A methionine sits among the charged and aromatic side chains of a largely helical site on the target, a transcriptional regulator from a Desulfurococcaceae archaeon. The binder is an antibody Fv with a heavy chain (HC) and a light chain (LC). Every structure and binding effect described here is inferred by computation, not observed.

Target sequence: MSSLSPLQCEKFTRELMPALRAALAITMVREYGLSVYRTAKLLDIAPAAVSNYLAERRSNKKLVRKLLEDKKYAIYVKEYSMKIIRNEIRVDEVMCFFCKLFYE

Starting binder: VH: QVQLQQSGPELVKPGASVKMSCKASGYTFTDYSIGWVKQRTGQGLEWIGEIGILLNVTYYNEKFKDKATLTADKSSNTAYMQLSSLTSEDSAVYFCARGLGFYTEKNDYWGQGTTVTVSS VL: DIELTQSPASLSASVGETVTITCRASGNINDRLAWYQQKQGKSPQLLVYKASSLADGVPSRFSGSGSGTQYSLKINSLQPEDFGSYYCQHRYGISPATFGGGTKLEIK

A model of the two together, with the target as the first chain:
């Protein structure tokens, strides 16, 4: 089912993970109305990173837009964002899922 | 051609439960959510809740949290709503509507409605 | 929780007139607002989403506008088929989505 290890998910670290963090952060702030500070704590990143994502800095804009707008990915981003907010899943587990979705 | 086909009318007694269905066709069921809306005769629309099909993520209006239970069966492309402890206030038409994840305020396709009549 | 106040509650107008219905949110909803039309005995139908985006197949005489807490639906050159009820809806934040109270549009 989910057969990927955390190590296998790290294969996409340069390309996918920053875009995923940006997409999740944007969703938490702009869709769910969370503060920058709360979002940063949930995603285990600095508040400045969240602010940069919202300003479309330090991220692959094309990939972030794909994650937010392509229905194949957008529903996962939305639902996983809520599961993270509710403490039903950790952000690192979500990253491993997206690794599988993108590269398998 | 997206279609949401709802189950037929229900006549039930106070205190009972009812479970209604919303069968989706014409699209990939797990790519969308299903929202549920109540409308009493001559009254406005009330949002009950929504279920994200892919991960079974439910969202409830607090007013309905103890009244409604939303479930889905991916294999039959069907969403369900169960209403419990029925009273005359539950007599209404209940609609299902398709929602798109990021744009949850966009319910572009609606079922025909299921009429529930609670009679003593 | 964010509440929507829709006004007017009812409206009488003649064919050919232009009408405007308003929806006020108790807090910023970041343009996450939709408008629906419901004809008597029918299911609601989406008119506008994201405050101002027109849904497929909706005539261009309908337009949505607004931002923050104030939103409007405008119907130019009212047609006989436009009579019915209109509802705004938001789905912003973790709070439950809500509908406005509705506006019944009747022929004068």
């Amino acid at each position: 089912m989910s057969s990927l290890s955390p190590l296998q998910c790290e294969k996409f670290t340069r390309e996918l993970m920053p875009a995923l963090r940006a997409a999740l952060a944007i969703t938490m702030v702009r869709e769910y109305g969370l503060s920058v500070y709360r979002t940063a704590k949930l995603l285990d990143i600095a508040p400045a990173a969240v602010s940069n994502y919202l300003a479309e800095r330090r991220s692959n804009k094309k990939l972030v837009r794909k994650l937010l707008e392509d229905k194949k990915y957008a529903i996962y981003v939305k639902e996983y964002s809520m599961k993270i907010i509710r403490n039903e899943i950790r952000v690192d587990e979500v990253m491993c899922f997206f690794c599988k979705l993108f590269y398998e | 051609q997206v279609q949401l086909q709802q189950s037929g009318p229900e006549l039930v007694k106070p205190g009972a439960s009812v479970k209604m269905s919303c069968k989706a066709s014409g699209y990939t069921f797990t790519d969308y959510s299903i929202g549920w809306v109540k409308q009493r005769t001559g009254q406005g629309l009330e949002w009950i809740g929504e279920i994200g099909i892919l991960l079974n993520v439910t969202y409830y209006n607090e007013k309905f949290k103890d009244k409604a239970t939303l479930t889905a069966d991916k294999s039959s492309n069907t969403a369900y709503m169960q209403l419990s402890s029925l009273t005359s206030e539950d007599s209404a038409v209940y609609f299902c509507a398709r929602g798109l994840g990021f744009y949850t305020e966009k319910n572009d396709y609606w079922g025909q409605g299921t009429t529930v009549t609670v009679s003593s | 929780d964010i509440e929507l106040t829709q006004s007017p509650a009812s409206l009488s107008a003649s064919v050919g007139e232009t009408v405007t219905i308003t929806c006020r949110a108790s807090g910023n909803i970041n343009d996450r607002l939709a408008w629906y039309q419901q004809k008597q005995g029918k299911s609601p139908q989406l008119l506008v989403y994201k405050a101002s985006s027109l849904a497929d197949g909706v005539p261009s005489r309908f337009s949505g506008s607004g931002s923050g807490t104030q939103y409007s639906l405008k119907i130019n050159s009212l047609q006989p088929e436009d009579f019915g009820s209109y509802y705004c809806q938001h789905r912003y934040g973790i709070s439950p989505a809500t509908f406005g109270g509705g506006t019944k549009l009747e022929i004068k």

Numbering runs sequentially along each chain, and residues without HC or LC belong to the target. Initially, CDR-H2 lies along the helix carrying Glu79, Met82 and Lys83, while CDR-L3 meets the stretch from Arg30 to Leu34. Each round edits the parent sequence, the best design so far.

Round 1 puts isoleucine in place of HC Gly52 in CDR-H2. The predicted hold on the target is looser. Glycine only grazes Glu79, and the variant yields no reliable pose. A branched side chain may not fit here, and the glycine stays.

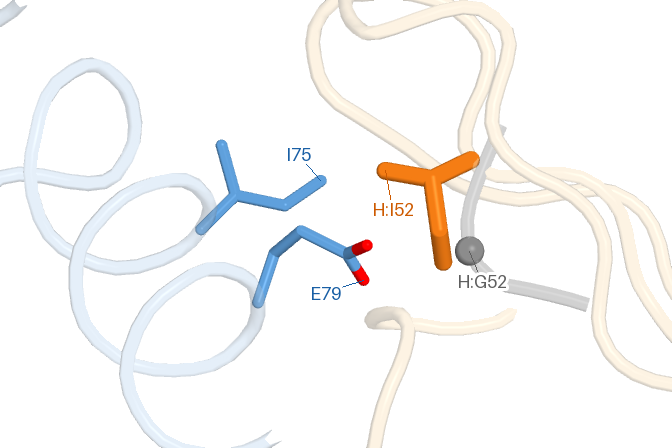
Isoleucine in place of HC Gly52 near Ile75 and Glu79, with the old side chain gray, the new one orange and target residues blue. Only one of the repeated predictions is pictured each time, with dashes for its possible hydrogen bonds; a bond that most other predictions lack is treated as absent in the text.

Round 2 tries leucine in place of HC Phe102 in CDR-H3 and tyrosine in place of LC Gly93 in CDR-L3. Predicted binding is down against the parent sequence. The phenylalanine brushes Thr27, Glu31 and Leu68, while the glycine's backbone hydrogen-bonds to that of Glu31. With no dependable pose for the variant, the cause remains open, and both edits are dropped.

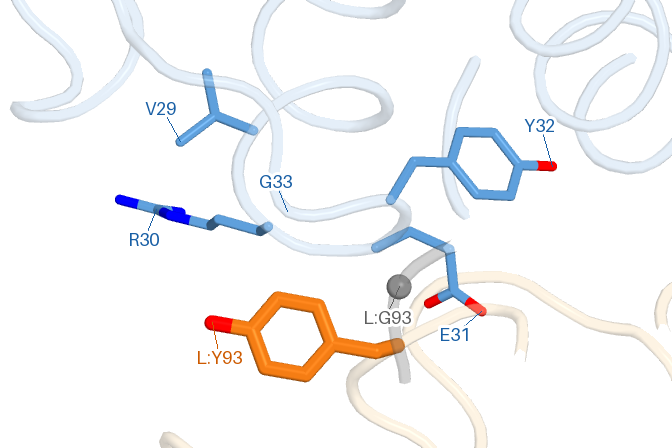
Tyrosine in place of LC Gly93, beside the target stretch from Val29 to Gly33.

Round 3 brings isoleucine in place of HC Val57 and phenylalanine in place of HC Leu100. The computed effect on binding is unfavorable. Valine rests against Glu79, Met82 and Lys83, whereas leucine has no lasting partner. Both edits add bulk, but the variant's pose is too uncertain to show whether either causes crowding. Neither is kept.

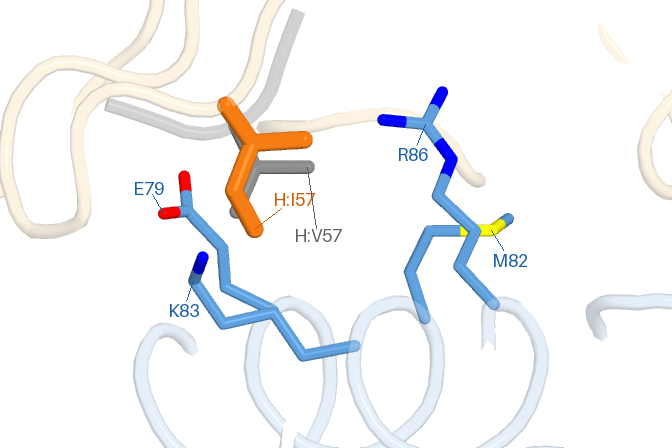
Isoleucine in place of HC Val57, with Glu79, Met82, Lys83 and Arg86.

Round 4 combines lysine in place of HC Thr58, leucine in place of LC Ile94 and glutamine in place of LC Ser95. With these edits, predicted affinity rises. Lysine preserves a backbone hydrogen bond to Arg86, and LC position 95 stays off the target. Isoleucine lies against Leu34 and Met82 and forms a backbone hydrogen bond with Tyr32. Leucine lacks that bond here but nestles among Tyr32, Leu34 and Ile85. It may suit this hydrophobic patch better, though no edit is isolated. All three enter the parent sequence.

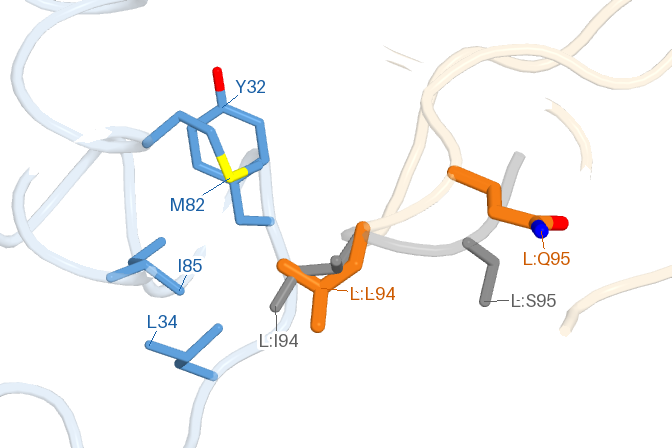
Leucine in place of LC Ile94 and glutamine in place of LC Ser95, with Tyr32, Leu34, Met82 and Ile85.

Round 5 places valine in place of HC Leu54 in CDR-H2. Modelled affinity turns out higher. Leucine contacts Tyr76, while valine reaches both Tyr76 and Ile75, and HC Phe102 picks up Ile26. The shorter side chain perhaps lets the loop settle closer to the helix. Valine is carried forward.

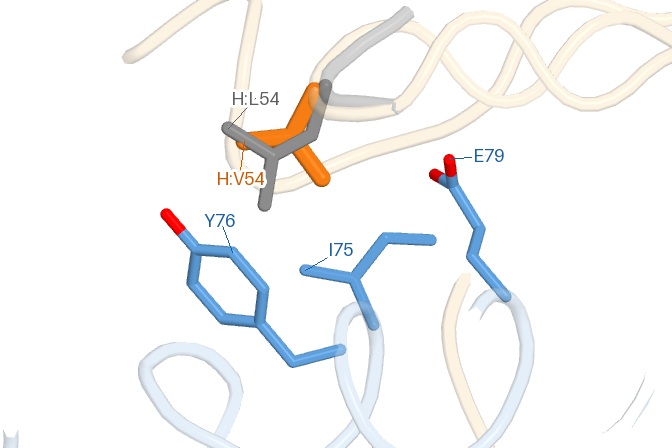
Valine in place of HC Leu54, with Ile75, Tyr76 and Glu79.

Round 6 moves next door, with valine in place of HC Leu55. The predicted hold is much looser. Both residues touch Tyr76, Glu79, Tyr80 and Lys83 and make a backbone hydrogen bond to Glu79, so these contacts do not explain the drop. Elsewhere, HC Phe102 leaves Ile26, LC Leu94 reaches Met82 and LC Arg32 forms a salt bridge with Glu31. Leucine, which may fill the space more completely, remains.

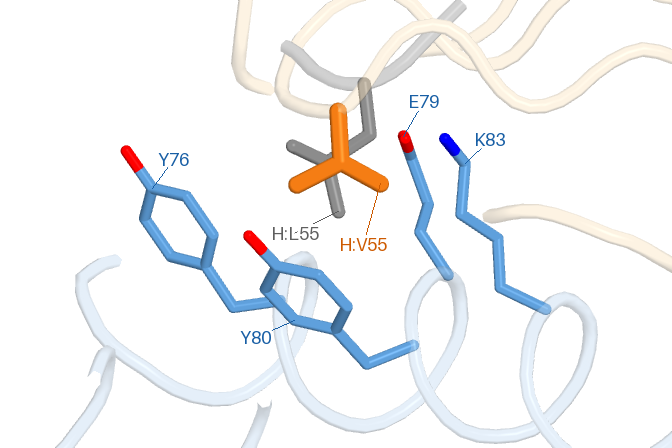
Valine in place of HC Leu55, among Tyr76, Glu79, Tyr80 and Lys83.

Round 7 tests serine in place of LC Tyr92 in CDR-L3. Predicted binding is far below that of the parent sequence. Tyrosine spreads across Arg30, Glu31 and Gly33, whereas serine holds no stable contact. LC Leu94 also loses Leu34, and HC Phe102 changes partners. The broad ring probably supports this side of the interface, and it is retained.

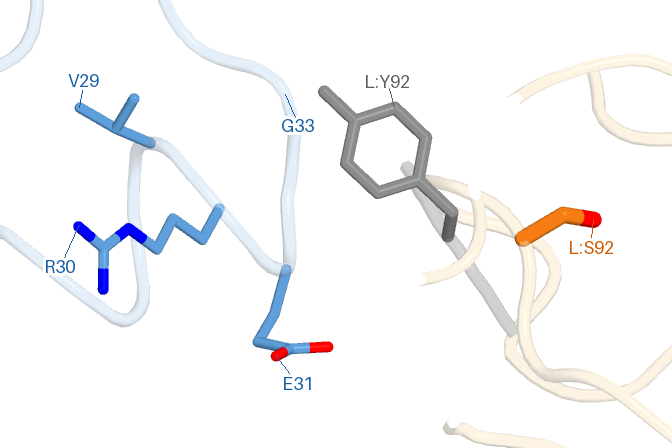
Serine in place of LC Tyr92, with Val29, Arg30, Glu31 and Gly33.

Round 8 joins tryptophan in place of HC Tyr103, lysine in place of LC Gly93 and methionine in place of LC Leu94. The computed effect on binding is unfavorable. Tryptophan lies against Tyr32, giving up the tyrosine's hydrogen bond to Glu69. Lysine meets Tyr32 and Gly33 but lacks glycine's backbone bond to Glu31, and methionine trades Leu34 and Ile85 for Met82. The pose shifts, and HC Tyr59 loses Met82 and its hydrogen bond to Tyr32. No single cause can be separated, and the set is discarded.

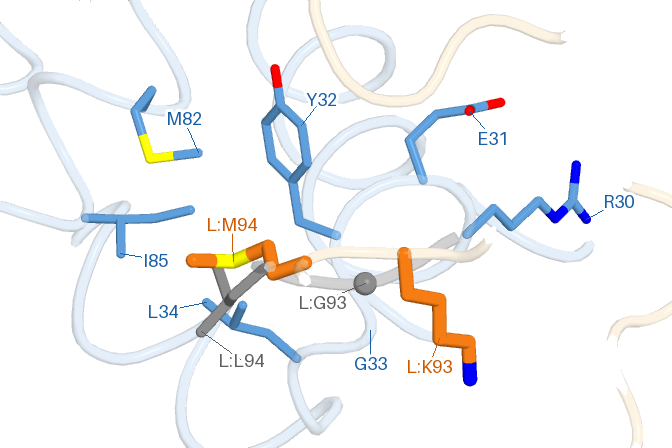
Methionine in place of LC Leu94 and lysine in place of LC Gly93, with Arg30 through Leu34, Met82 and Ile85.

Round 9 introduces glutamate in place of HC Gly52 and valine in place of HC Tyr59. With this pair, predicted affinity falls steeply. In the parent sequence, the tyrosine hydrogen-bonds to Tyr32 and leans on Lys78 and Met82. The variant has no trustworthy pose. Losing the ring could matter, as could adding bulk and negative charge beside Glu79. Both edits are left behind.

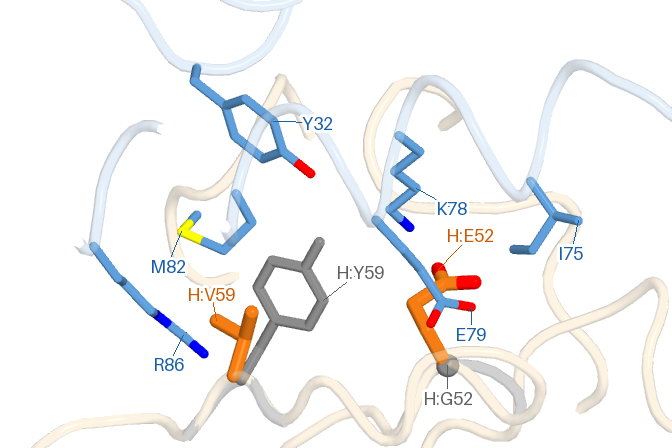
Valine in place of HC Tyr59 and glutamate in place of HC Gly52, overlaid on the earlier pose with Tyr32, Lys78, Glu79 and Met82.

Round 10 uses phenylalanine in place of HC Tyr59. Modelled affinity turns out about the same. The ring still meets Tyr32 and Met82, although the hydrogen bond and the Lys78 contact disappear. This suggests that the hydroxyl contributes little. The parent sequence keeps its tyrosine.

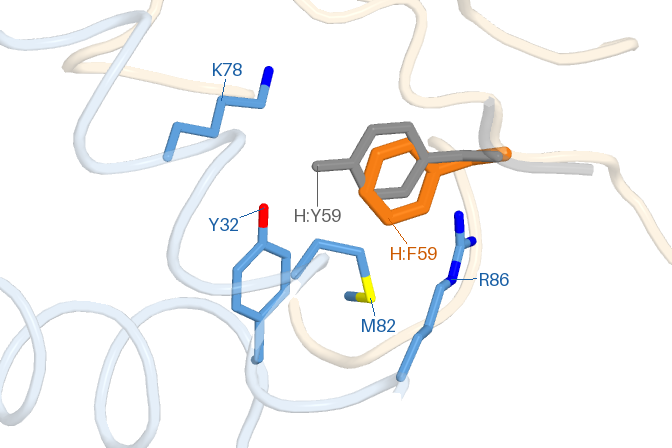
Phenylalanine in place of HC Tyr59, with Tyr32, Lys78, Met82 and Arg86.

Round 11 pairs leucine in place of LC Arg91 with asparagine in place of LC Gly93. The predicted hold is much looser. Leucine removes a positive charge near Lys78 but finds no regular partner. Asparagine touches Tyr32 without the backbone bond to Glu31, and HC Tyr59 again loses Met82 and its hydrogen bond. Any relief from repulsion seems outweighed, and neither edit survives. Every replacement of LC Gly93 has accompanied a predicted loss, though always alongside other edits.

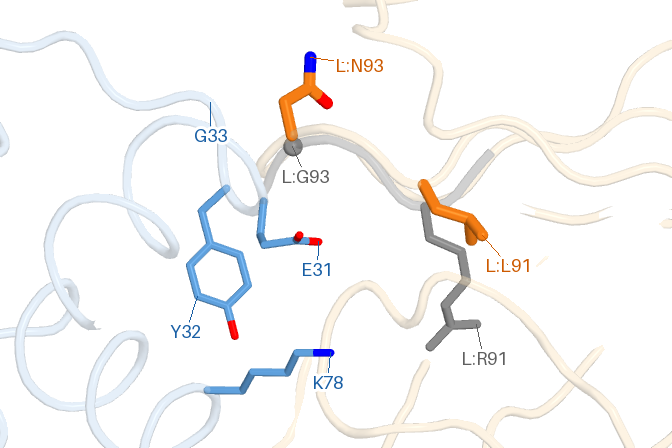
Asparagine in place of LC Gly93 and leucine in place of LC Arg91, with Glu31, Tyr32, Gly33 and Lys78.

Round 12 tries asparagine in place of HC Ile53 in CDR-H2. Predicted binding is down against the parent sequence. Either residue only skims Glu79, while HC Val57 gains a backbone bond to Glu79 and HC Phe102 loses Ile26. The contacts offer no clear explanation, though isoleucine may help shape the loop. It stays.

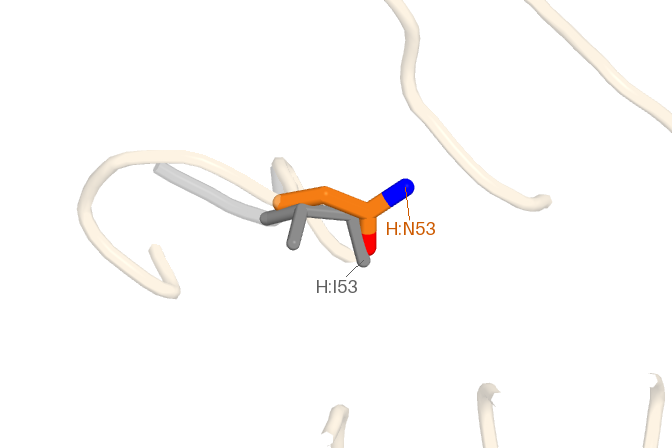
Asparagine in place of HC Ile53, with no target residue near enough to draw.

Round 13 edits CDR-H3, with isoleucine in place of HC Tyr103 and tyrosine in place of HC Lys106. The computed effect on binding is favorable. Isoleucine settles against Tyr32, abandoning the old hydrogen bond to Glu69, and HC position 106 remains off the target. HC Phe102 moves from Ile26 to Lys78, Glu79 and Met82, while HC Tyr59 loses its hydrogen bond. Tryptophan also reached Tyr32 in round 8, so the wider repacking may matter more than that contact. Both edits are adopted, their separate contributions unknown.

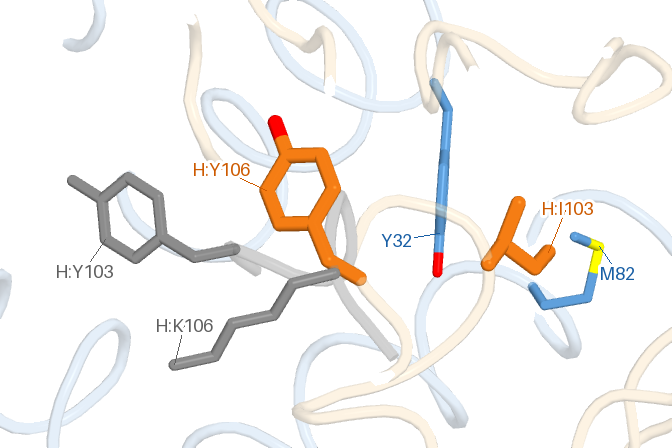
Isoleucine in place of HC Tyr103 and tyrosine in place of HC Lys106, with Tyr32 and Met82 and the old binder overlaid on the new pose.

Round 14 puts tyrosine in place of LC Leu94. With this edit, predicted affinity falls sharply. Leucine by now forms the backbone bond with Tyr32 and fits among Tyr32, Leu34, Met82 and Ile85. Tyrosine retains only Leu34 and Met82. Its rigid ring is probably too large for the patch, and leucine remains.

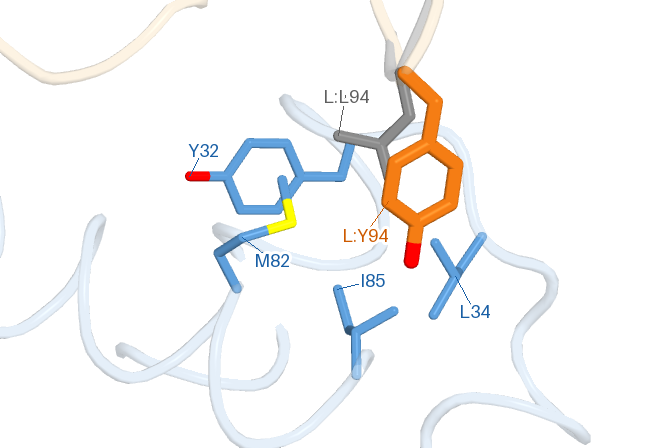
Tyrosine in place of LC Leu94, with Tyr32, Leu34, Met82 and Ile85.

Round 15 tests aspartate in place of HC Leu100 in CDR-H3. Modelled affinity turns out higher. Leucine offers Lys71 a backbone hydrogen bond, whereas aspartate forms a salt bridge with it, a likely source of the gain. HC Ile103 also reaches Met82 and LC Tyr92 hydrogen-bonds to the Arg30 backbone, although HC Thr104 releases Glu31. Aspartate is kept.

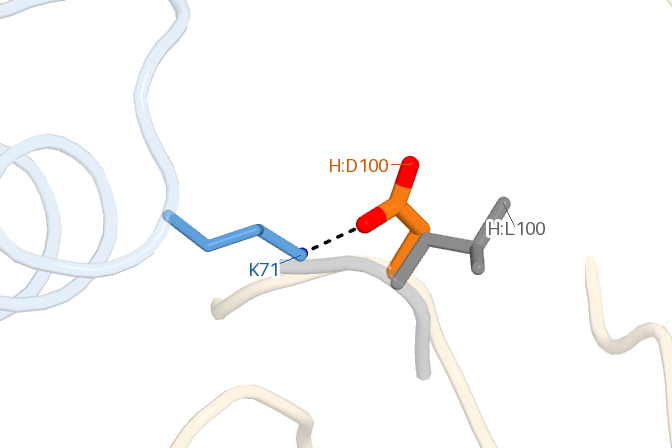
Aspartate in place of HC Leu100, beside Lys71.

The best design carries HC Val54, Lys58, Asp100, Ile103 and Tyr106, with LC Leu94 and Gln95. Its interface is modelled with confidence, and its predicted binding is far better than at the start.

Final binder: VH: QVQLQQSGPELVKPGASVKMSCKASGYTFTDYSIGWVKQRTGQGLEWIGEIGIVLNVKYYNEKFKDKATLTADKSSNTAYMQLSSLTSEDSAVYFCARGDGFITEYNDYWGQGTTVTVSS VL: DIELTQSPASLSASVGETVTITCRASGNINDRLAWYQQKQGKSPQLLVYKASSLADGVPSRFSGSGSGTQYSLKINSLQPEDFGSYYCQHRYGLQPATFGGGTKLEIK

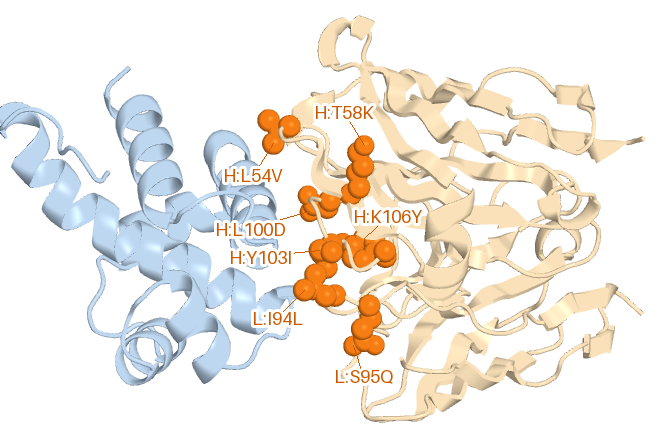
The final complex, with the target pale blue, the binder pale orange and side chains that differ from the start as orange spheres.

Against this target, the predictions favor well-fitted hydrophobic side chains with an acidic partner for Lys71, supplied by HC Asp100. Along the helix, they favor compact valine at HC 54 against Ile75 and Tyr76, and the longer leucine at HC 55 against Tyr80 and Lys83. Around Tyr32 and Met82, the preferred arrangement has leucine at LC 94, phenylalanine at HC 102 and isoleucine at HC 103, although their individual shares are uncertain. LC 92 is best served by a broad ring over Arg30 and Gly33, and HC 59 tolerates a ring with or without its hydroxyl.

The predictions argue against shrinking HC Leu55 or LC Tyr92, placing an aromatic ring at LC 94, or making HC Ile53 polar. They also favor leaving glycine at HC 52 and, less certainly, LC 93. Finally, a new salt bridge is not enough by itself: the one between LC Arg32 and Glu31 appears in several variants, none predicted to bind better than its parent sequence.